# Minibinder design against an EssD-like domain protein

The target was the type VII secretion system protein EssD-like domain-containing protein from Gammaproteobacteria.

Target sequence: MQVKIDGKYFDLKAGQKGAWNKLENKPEANSIYKFDNGYTYKTNANGRVNNVEANLKLETNDRNKYQQTNSGKNNGRLPDDHGGHLIASMFKGPGEGINIVPMDKTFNGSSGKWYQLETDWKKALENKQSVKVNIQPVYSAPGKRPDSFIVTHQIGSADPIRQTLKNTATGK

Starting binder: QNNYSTSELIAMILAVIDDPGLSDDQVRYRFLHLIVQLMRKNGVSEKDVREVVAEFSGVDPSDREEVASFFEFVMEEYIQ

Co-folded model of the target and the binder:
């Protein structure tokens, strides 16, 4: 399905190695990008993603090294940042730039708060529970690097849990 | 079979990026052709060359700033 881009709504597919979708690397401002798996990304007036909705699936997408390395470069990225996935590749998160933001390397690394959250979601999915997430990157400075993430998740029929995680080594 | 120096290849790549008269297909073809030569001349493995070519598929060749950014990425990760 093709949908004309005019700053409102796009129906898109996540790309893969050798066939990356360039429309998803530089999203428009004030727009809604809905992927064929239902994952939905919204951008603010500055073209930065500030809302992601997803019913997670445990299925690995390809990664794009250029998009991870380039995210926020000369635009808020710190020297040791990772290009972090908003929706991890193991949850069918796209490898295109719309899903990649600069993240503190410790926060995103195997001992960090972001990695711990993703691990909890993986375990829930392995136990056949649904995982619904909303991720809101929050920006307090110019550039593509979020200051924090407001994350809401609902595992199975449990009450939703909302938490704010700082984009710092400790998540605080 | 590669008659160009590293500095000559870099200059040729910059010339492709800076040429407003090239079509999108010409930019994609010429840029990739030169990038592959540059990487091979600098000892980059064929696996990494193929990876870089694959990653460029998501870059819009009409967006010359993005093509230049991709070139900088290749220089930083594989050449310098």
């Amino acid at each position: 399905m093709q949908v004309k881009i005019d700053g409102k709504y796009f129906d898109l597919k996540a790309g893969q190695k050798g066939a990356w979708n360039k429309l998803e690397n530089k999203p428009e401002a004030n727009s809604i990008y809905k992927f064929d798996n239902g994952y939905t990304y919204k951008t603010n007036a500055n073209g930065r993603v500030n809302n992601v909705e997803a019913n997670l699936k445990l299925e690995t997408n390809d990664r794009n090294k250029y998009q991870q390395t380039n995210s926020g470069k000369n635009n808020g990225r710190l020297p040791d940042d990772h290009g972090g996935h908003l929706i991890a590749s193991m949850f069918k998160g796209p490898g295109e730039g719309i899903n990649i933001v600069p993240m503190d390397k410790t926060f995103n690394g195997s001992s960090g708060k972001w990695y711990q959250l993703e691990t909890d979601w993986k375990k829930a999915l392995e136990n056949k529970q649904s995982v619904k997430v909303n991720i809101q990157p929050v920006y307090s400075a110019p550039g593509k690097r979020p200051d924090s993430f407001i994350v809401t998740h609902q595992i199975g029929s449990a009450d939703p849990i909302r938490q704010t995680l700082k984009n710092t080594a400790t998540g605080k | 079979q590669n008659n160009y120096s590293t500095s000559e290849l870099i200059a040729m790549i910059l010339a492709v990026i800076d040429d407003p008269g090239l079509s999108d297909d010409q930019v994609r073809y010429r840029f990739l052709h030169l990038i592959v030569q540059l990487m091979r001349k600098n000892g980059v493995s064929e696996k990494d060359v193929r990876e870089v070519v694959a990653e460029f598929s998501g870059v819009d060749p009409s967006d010359r700033e993005e093509v230049a950014s991709f070139f900088e990425f290749v220089m930083e990760e594989y050449i310098q």

All structures were computer models, and the effects on binding were predicted from them rather than measured.

## Step 1: E66->D

Binder E66, in helix 4, formed a salt bridge with target K26. Shortening it to aspartate gave a predicted gain, and the substitution was carried forward. D66 gave up the bridge and hydrogen-bonded to target Y66 through both backbone and side chain. The shorter acid probably sat at a better distance from that tyrosine.

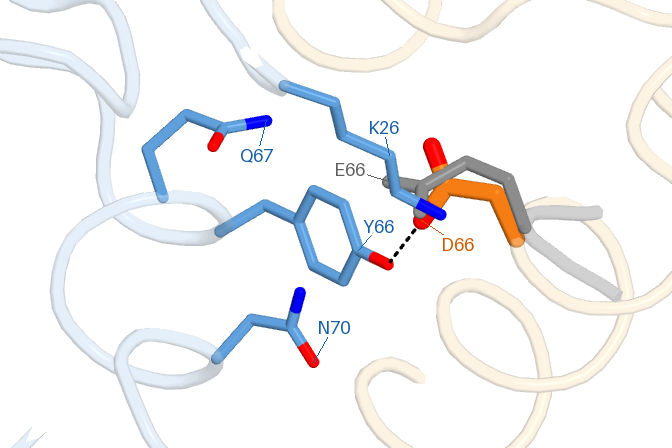
E66->D with target K26, Y66, Q67 and N70; the old side chain is gray, the new one orange and the target residues blue. In every panel, a dashed line is a polar contact in that particular model; a bond that most other predictions lack is treated as absent in the text.

## Step 2: G58->D

Binder G58, in helix 3, hydrogen-bonded through its backbone to target N25. The predicted effect of aspartate here was negative, so glycine stayed. D58 rested against target W20 and K22, but the N25 bond disappeared, as did helix 3 packing against target K17, G18 and N64. Binder R28 also came near the like-charged target K22. Making room for a side chain may have displaced the helix.

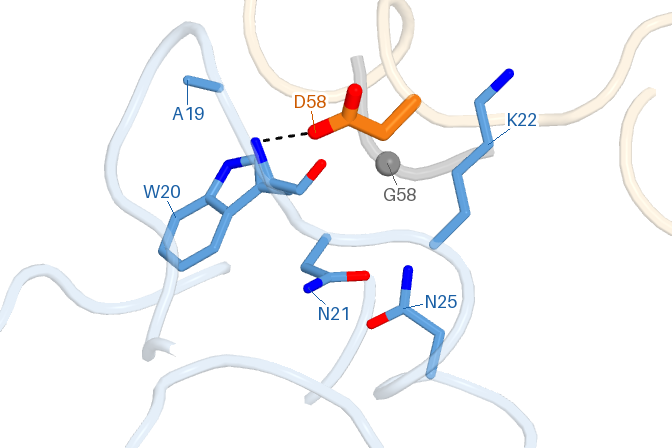
G58->D beside target W20, K22 and N25.

## Step 3: Y78->A

Binder Y78, in helix 4, only grazed target K65. Alanine left predicted binding essentially unchanged and was not adopted. A78 made no lasting contact, and the salt bridge from binder E77 to target K65 was lost, suggesting that neither the ring nor that bridge contributed much.

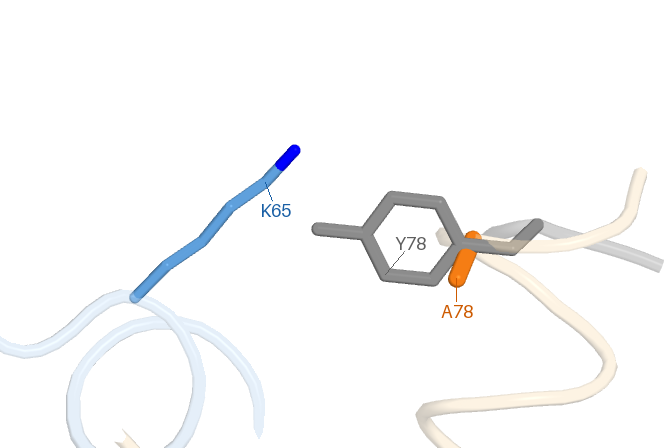
Y78->A beside target K65.

## Step 4: D63->I

Binder D63, in the loop between helices 3 and 4, formed a salt bridge with target K26. The isoleucine variant was expected to be a weaker binder than the best design so far and was dropped. I63 did not settle against the target, and binder D66 and S69 lost their hydrogen bonds to target Y66. The charge pair probably helped position the start of helix 4.

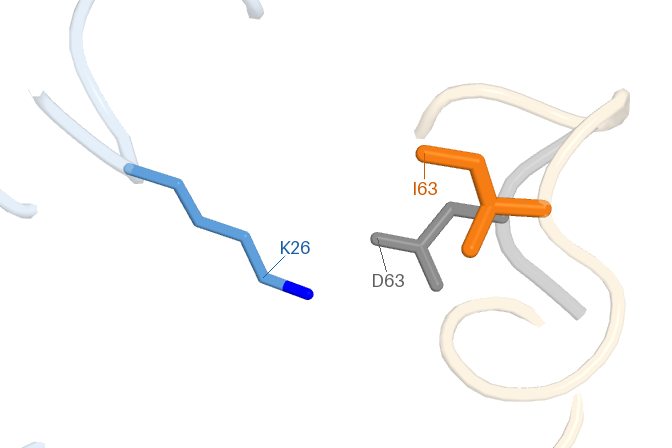
D63->I beside target K26.

## Step 5: A54->K

Binder A54, in helix 3, lay against target K17. Lysine produced a large predicted gain and became part of the best design so far. K54 touched both K17 and G18 of the target. Its long hydrocarbon stem may have covered this loop better while holding its charge away from K17, though the added contact hardly explained so large an effect.

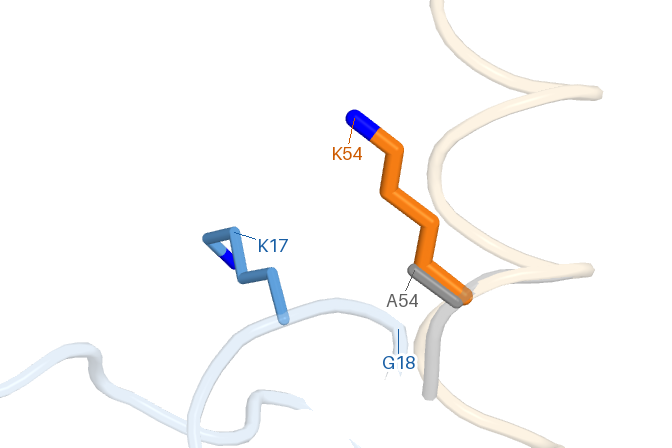
A54->K with target K17 and G18.

## Step 6: G58->A

Alanine added a methyl group at binder G58, whose backbone bonded to target N25. The result was a large predicted loss, and glycine was retained. A58 kept that bond and met target W20 and K22, while binder E72 gained a salt bridge to target K73. However, binder S57 lost its hydrogen bond to the target A19 backbone, and binder D60 its packing against target K22. Even a methyl seemed to crowd this spot.

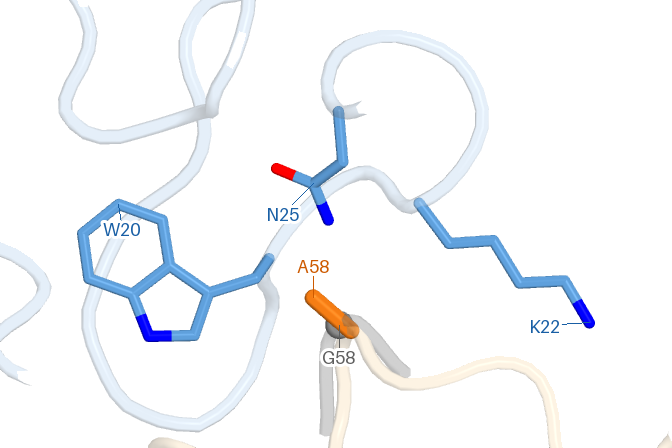
G58->A with target W20, K22 and N25.

## Step 7: E51->Y

Binder E51, in helix 3, made a salt bridge with target K17. Tyrosine had a strongly negative predicted effect and was discarded. Y51 merely brushed target K17 and K65. Binder K54 also came away from K17, and binder E55 lost its packing and hydrogen bond with K65. A neutral ring could not replace the charge pair, which likely steadied these neighboring contacts.

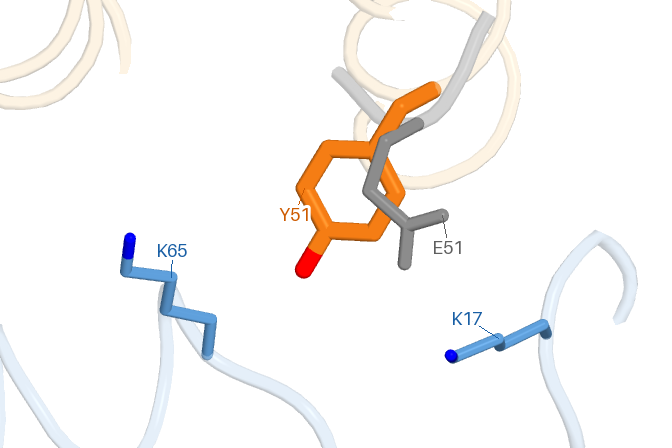
E51->Y near target K17 and K65.

## Step 8: D63->K

Lysine reversed the charge of binder D63, the loop residue paired with target K26. This variant was expected to be a much weaker binder, and D63 stayed. It could not be placed reliably on the target, so its contacts were unknown. Repulsion from K26 would plausibly explain why lysine fared worse than neutral isoleucine had.

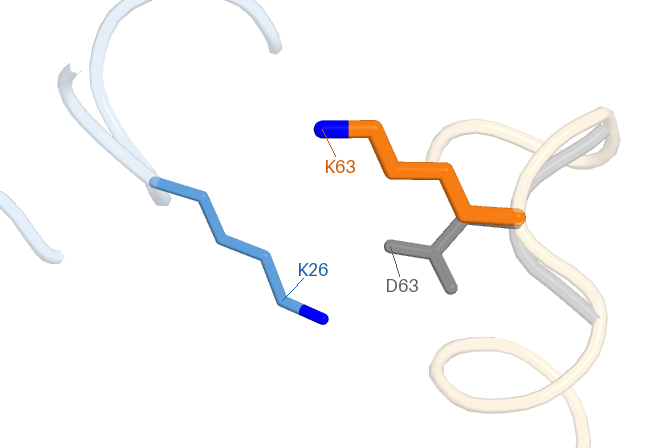
D63->K near target K26, with the variant overlaid on the earlier design's pose.

## Step 9: D60->A

Binder D60, in the same loop, lay against target K22 and formed a salt bridge with it. A large predicted loss followed the change to alanine, which was not kept. A60 scarcely reached K22. New hydrogen bonds from the backbones of binder K54 and S57, to target G18 and K22 respectively, apparently could not make up for the missing charge pair.

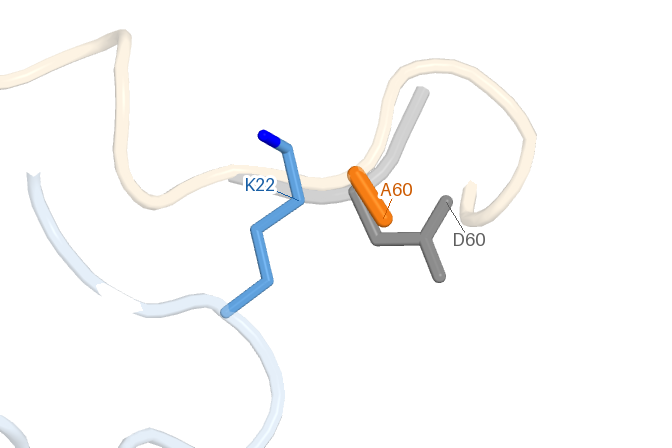
D60->A beside target K22.

## Step 10: G58->V

Valine placed a branched side chain at binder G58, the backbone partner of target N25. The predicted effect was strongly negative, and the best design so far stood. V58 contacted target W20, N25, Y66 and Q67, and the binder E55 backbone gained a bond to target N64. Yet the N25 hydrogen bond vanished, along with binder S57's bond to target A19 and binder D60's hold on target K22. The added bulk probably prevented the close approach those polar contacts needed.

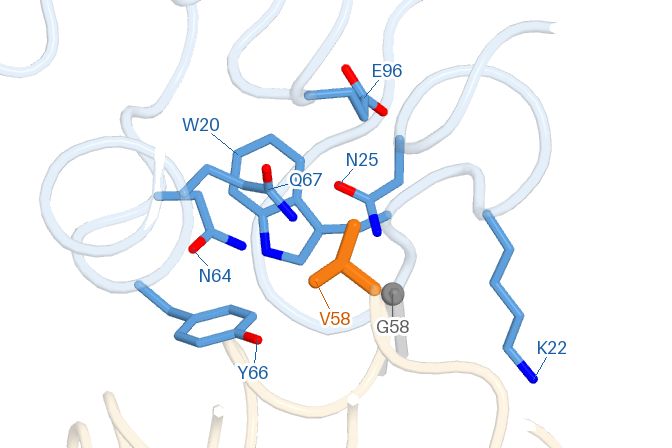
G58->V among target W20, K22, N25, N64, Y66 and Q67.

## Step 11: D66->E

Binder D66 by now touched target K26 and Y66 and hydrogen-bonded to the latter. Restoring glutamate caused a large predicted loss, so aspartate remained. E66 recovered the K26 salt bridge and still touched the tyrosine, but no longer hydrogen-bonded to it. Binder E72 also paired with target K73. As in step 1, bonding to the tyrosine appeared more valuable than added salt bridges.

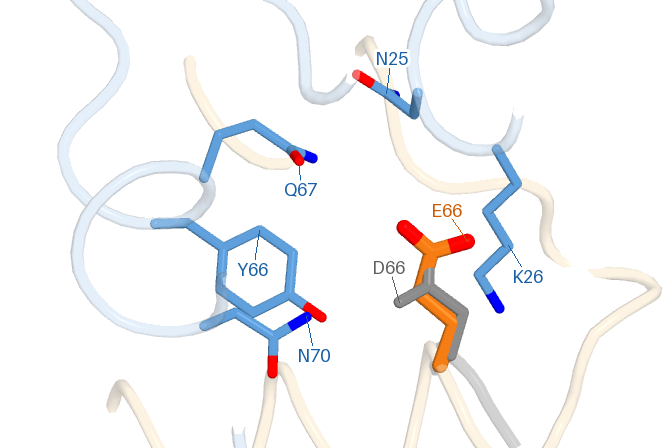
D66->E with target K26, Y66 and their neighbors.

## Step 12: K54->Q

Binder K54 lay along target K17 and G18. With glutamine there, the design was expected to be a weaker binder, and lysine was kept. Q54 touched the same residues, so the contacts did not explain the difference. Lysine's longer nonpolar stem or its charge may have mattered.

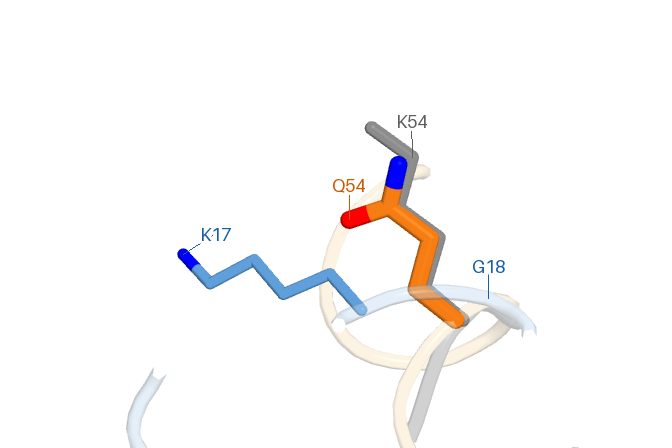
K54->Q beside target K17 and G18.

## Step 13: D60->E

Glutamate lengthened binder D60, the salt-bridge partner of target K22, by a methylene group. This brought a large predicted loss and was set aside. E60 still lay against K22 but formed no salt bridge. Together with the alanine result, this suggested that the site needed a negative charge at aspartate's particular reach.

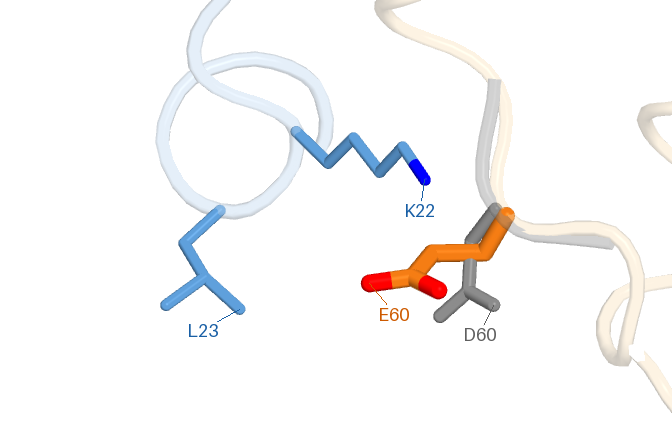
D60->E near target K22 and L23.

## Step 14: F70->L

Binder F70, in helix 4, rested against target Y66 and hydrogen-bonded to it through the backbone. Leucine's predicted effect was strongly negative, and phenylalanine stayed. The modelled arrangement was too uncertain to read contacts from. Leucine is also hydrophobic, so the flat aromatic face may have been what suited the tyrosine.

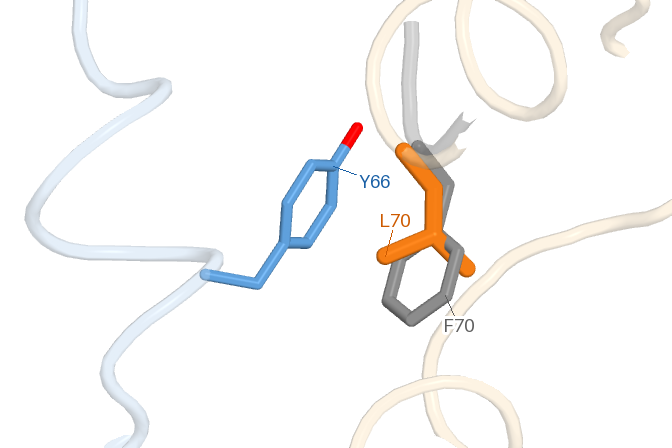
F70->L beside target Y66.

## Step 15: P61->A

Binder P61, in the loop, had no persistent contact with the target. Alanine gave a predicted loss and was not carried forward. A61 likewise stayed clear, while binder D66 lost its packing against target K26 and binder K54 gained a backbone bond to target G18. The effect was probably indirect, with proline stiffening the loop that carried D60 and D63.

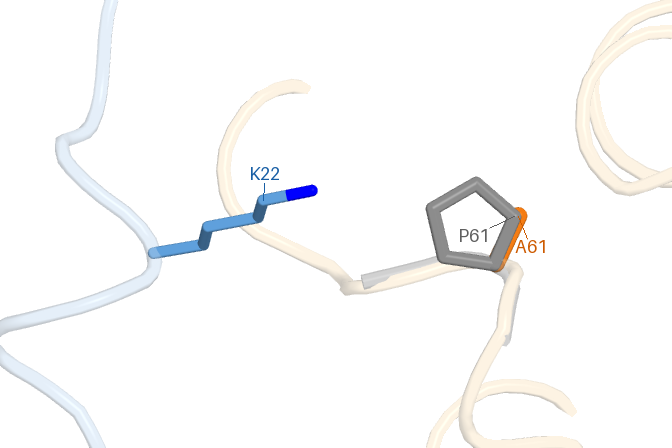
P61->A near target K22.

## Step 16: F73->I

Binder F73, in helix 4, covered K65, Y66 and T69 on a target helix. The isoleucine variant was expected to be a far weaker binder and was dropped. No dependable binding geometry emerged for it. A smaller, beta-branched side chain presumably could not span the same patch.

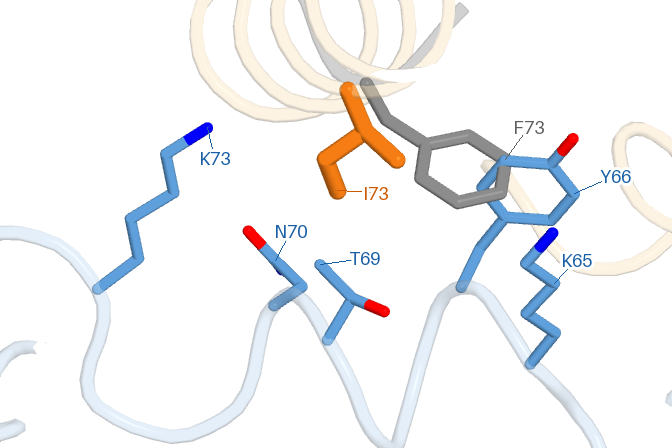
F73->I facing target K65, Y66, T69, N70 and K73.

## Step 17: E55->D

Binder E55, in helix 3, formed a salt bridge with target K17, hydrogen-bonded to target W20, N64 and the K65 backbone, and lay against N64 and K65. Aspartate had a positive predicted effect and was adopted. D55 gave up the N64 hydrogen bond and K65 packing, kept the rest and added packing against K17. Binder K54 gained a backbone-to-backbone bond with target G18, while binder D66 came away from target K26. The shorter acid may have let helix 3 sit closer, although the G18 bond had also appeared in losing variants and could not alone explain the gain.

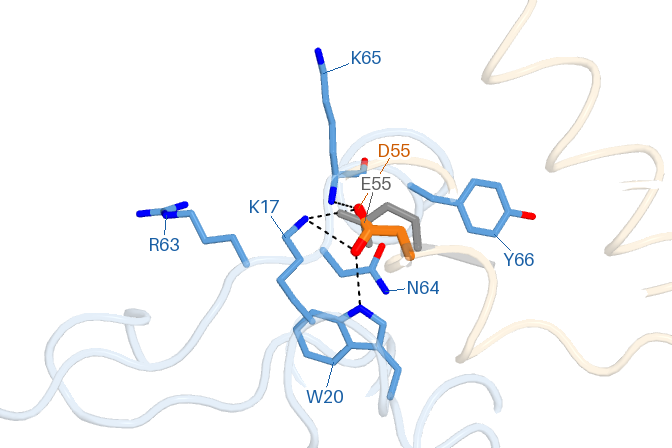
E55->D among target K17, W20, N64 and K65.

## The resulting design

The best design overall combined A54->K, E55->D and E66->D. Its interface was modelled with confidence, and it was expected to be a much stronger binder than the starting design.

Final sequence: QNNYSTSELIAMILAVIDDPGLSDDQVRYRFLHLIVQLMRKNGVSEKDVREVVKDFSGVDPSDREDVASFFEFVMEEYIQ

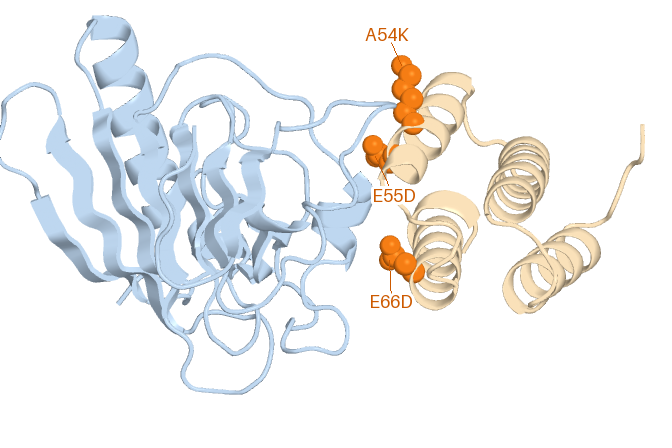
The whole final complex, with the target pale blue, the binder pale orange and the side chains that differ from the start as orange spheres.

## What this target wants from a binder

The predictions favored carefully placed acids against this lysine-rich surface: binder E51 and D55 at target K17, binder D60 at target K22, and binder D63 at target K26. Length mattered as well as charge, since aspartate beat glutamate at binder positions 55, 60 and 66. Against the target helix bearing Y66, they favored the binder's aromatic F70 and F73 and its hydrogen-bonding D66. Elsewhere on the binder, they preferred lysine at 54, glycine at 58 and proline at 61, while Y78 appeared dispensable.

The binder changes to avoid, by the same predictions, were adding a side chain at 58, removing the acid at 51, 60 or 63, and trading the ring at 70 or 73 for a branched aliphatic group. New packing generally did not pay when it displaced existing hydrogen bonds and salt bridges around target A19 to N25.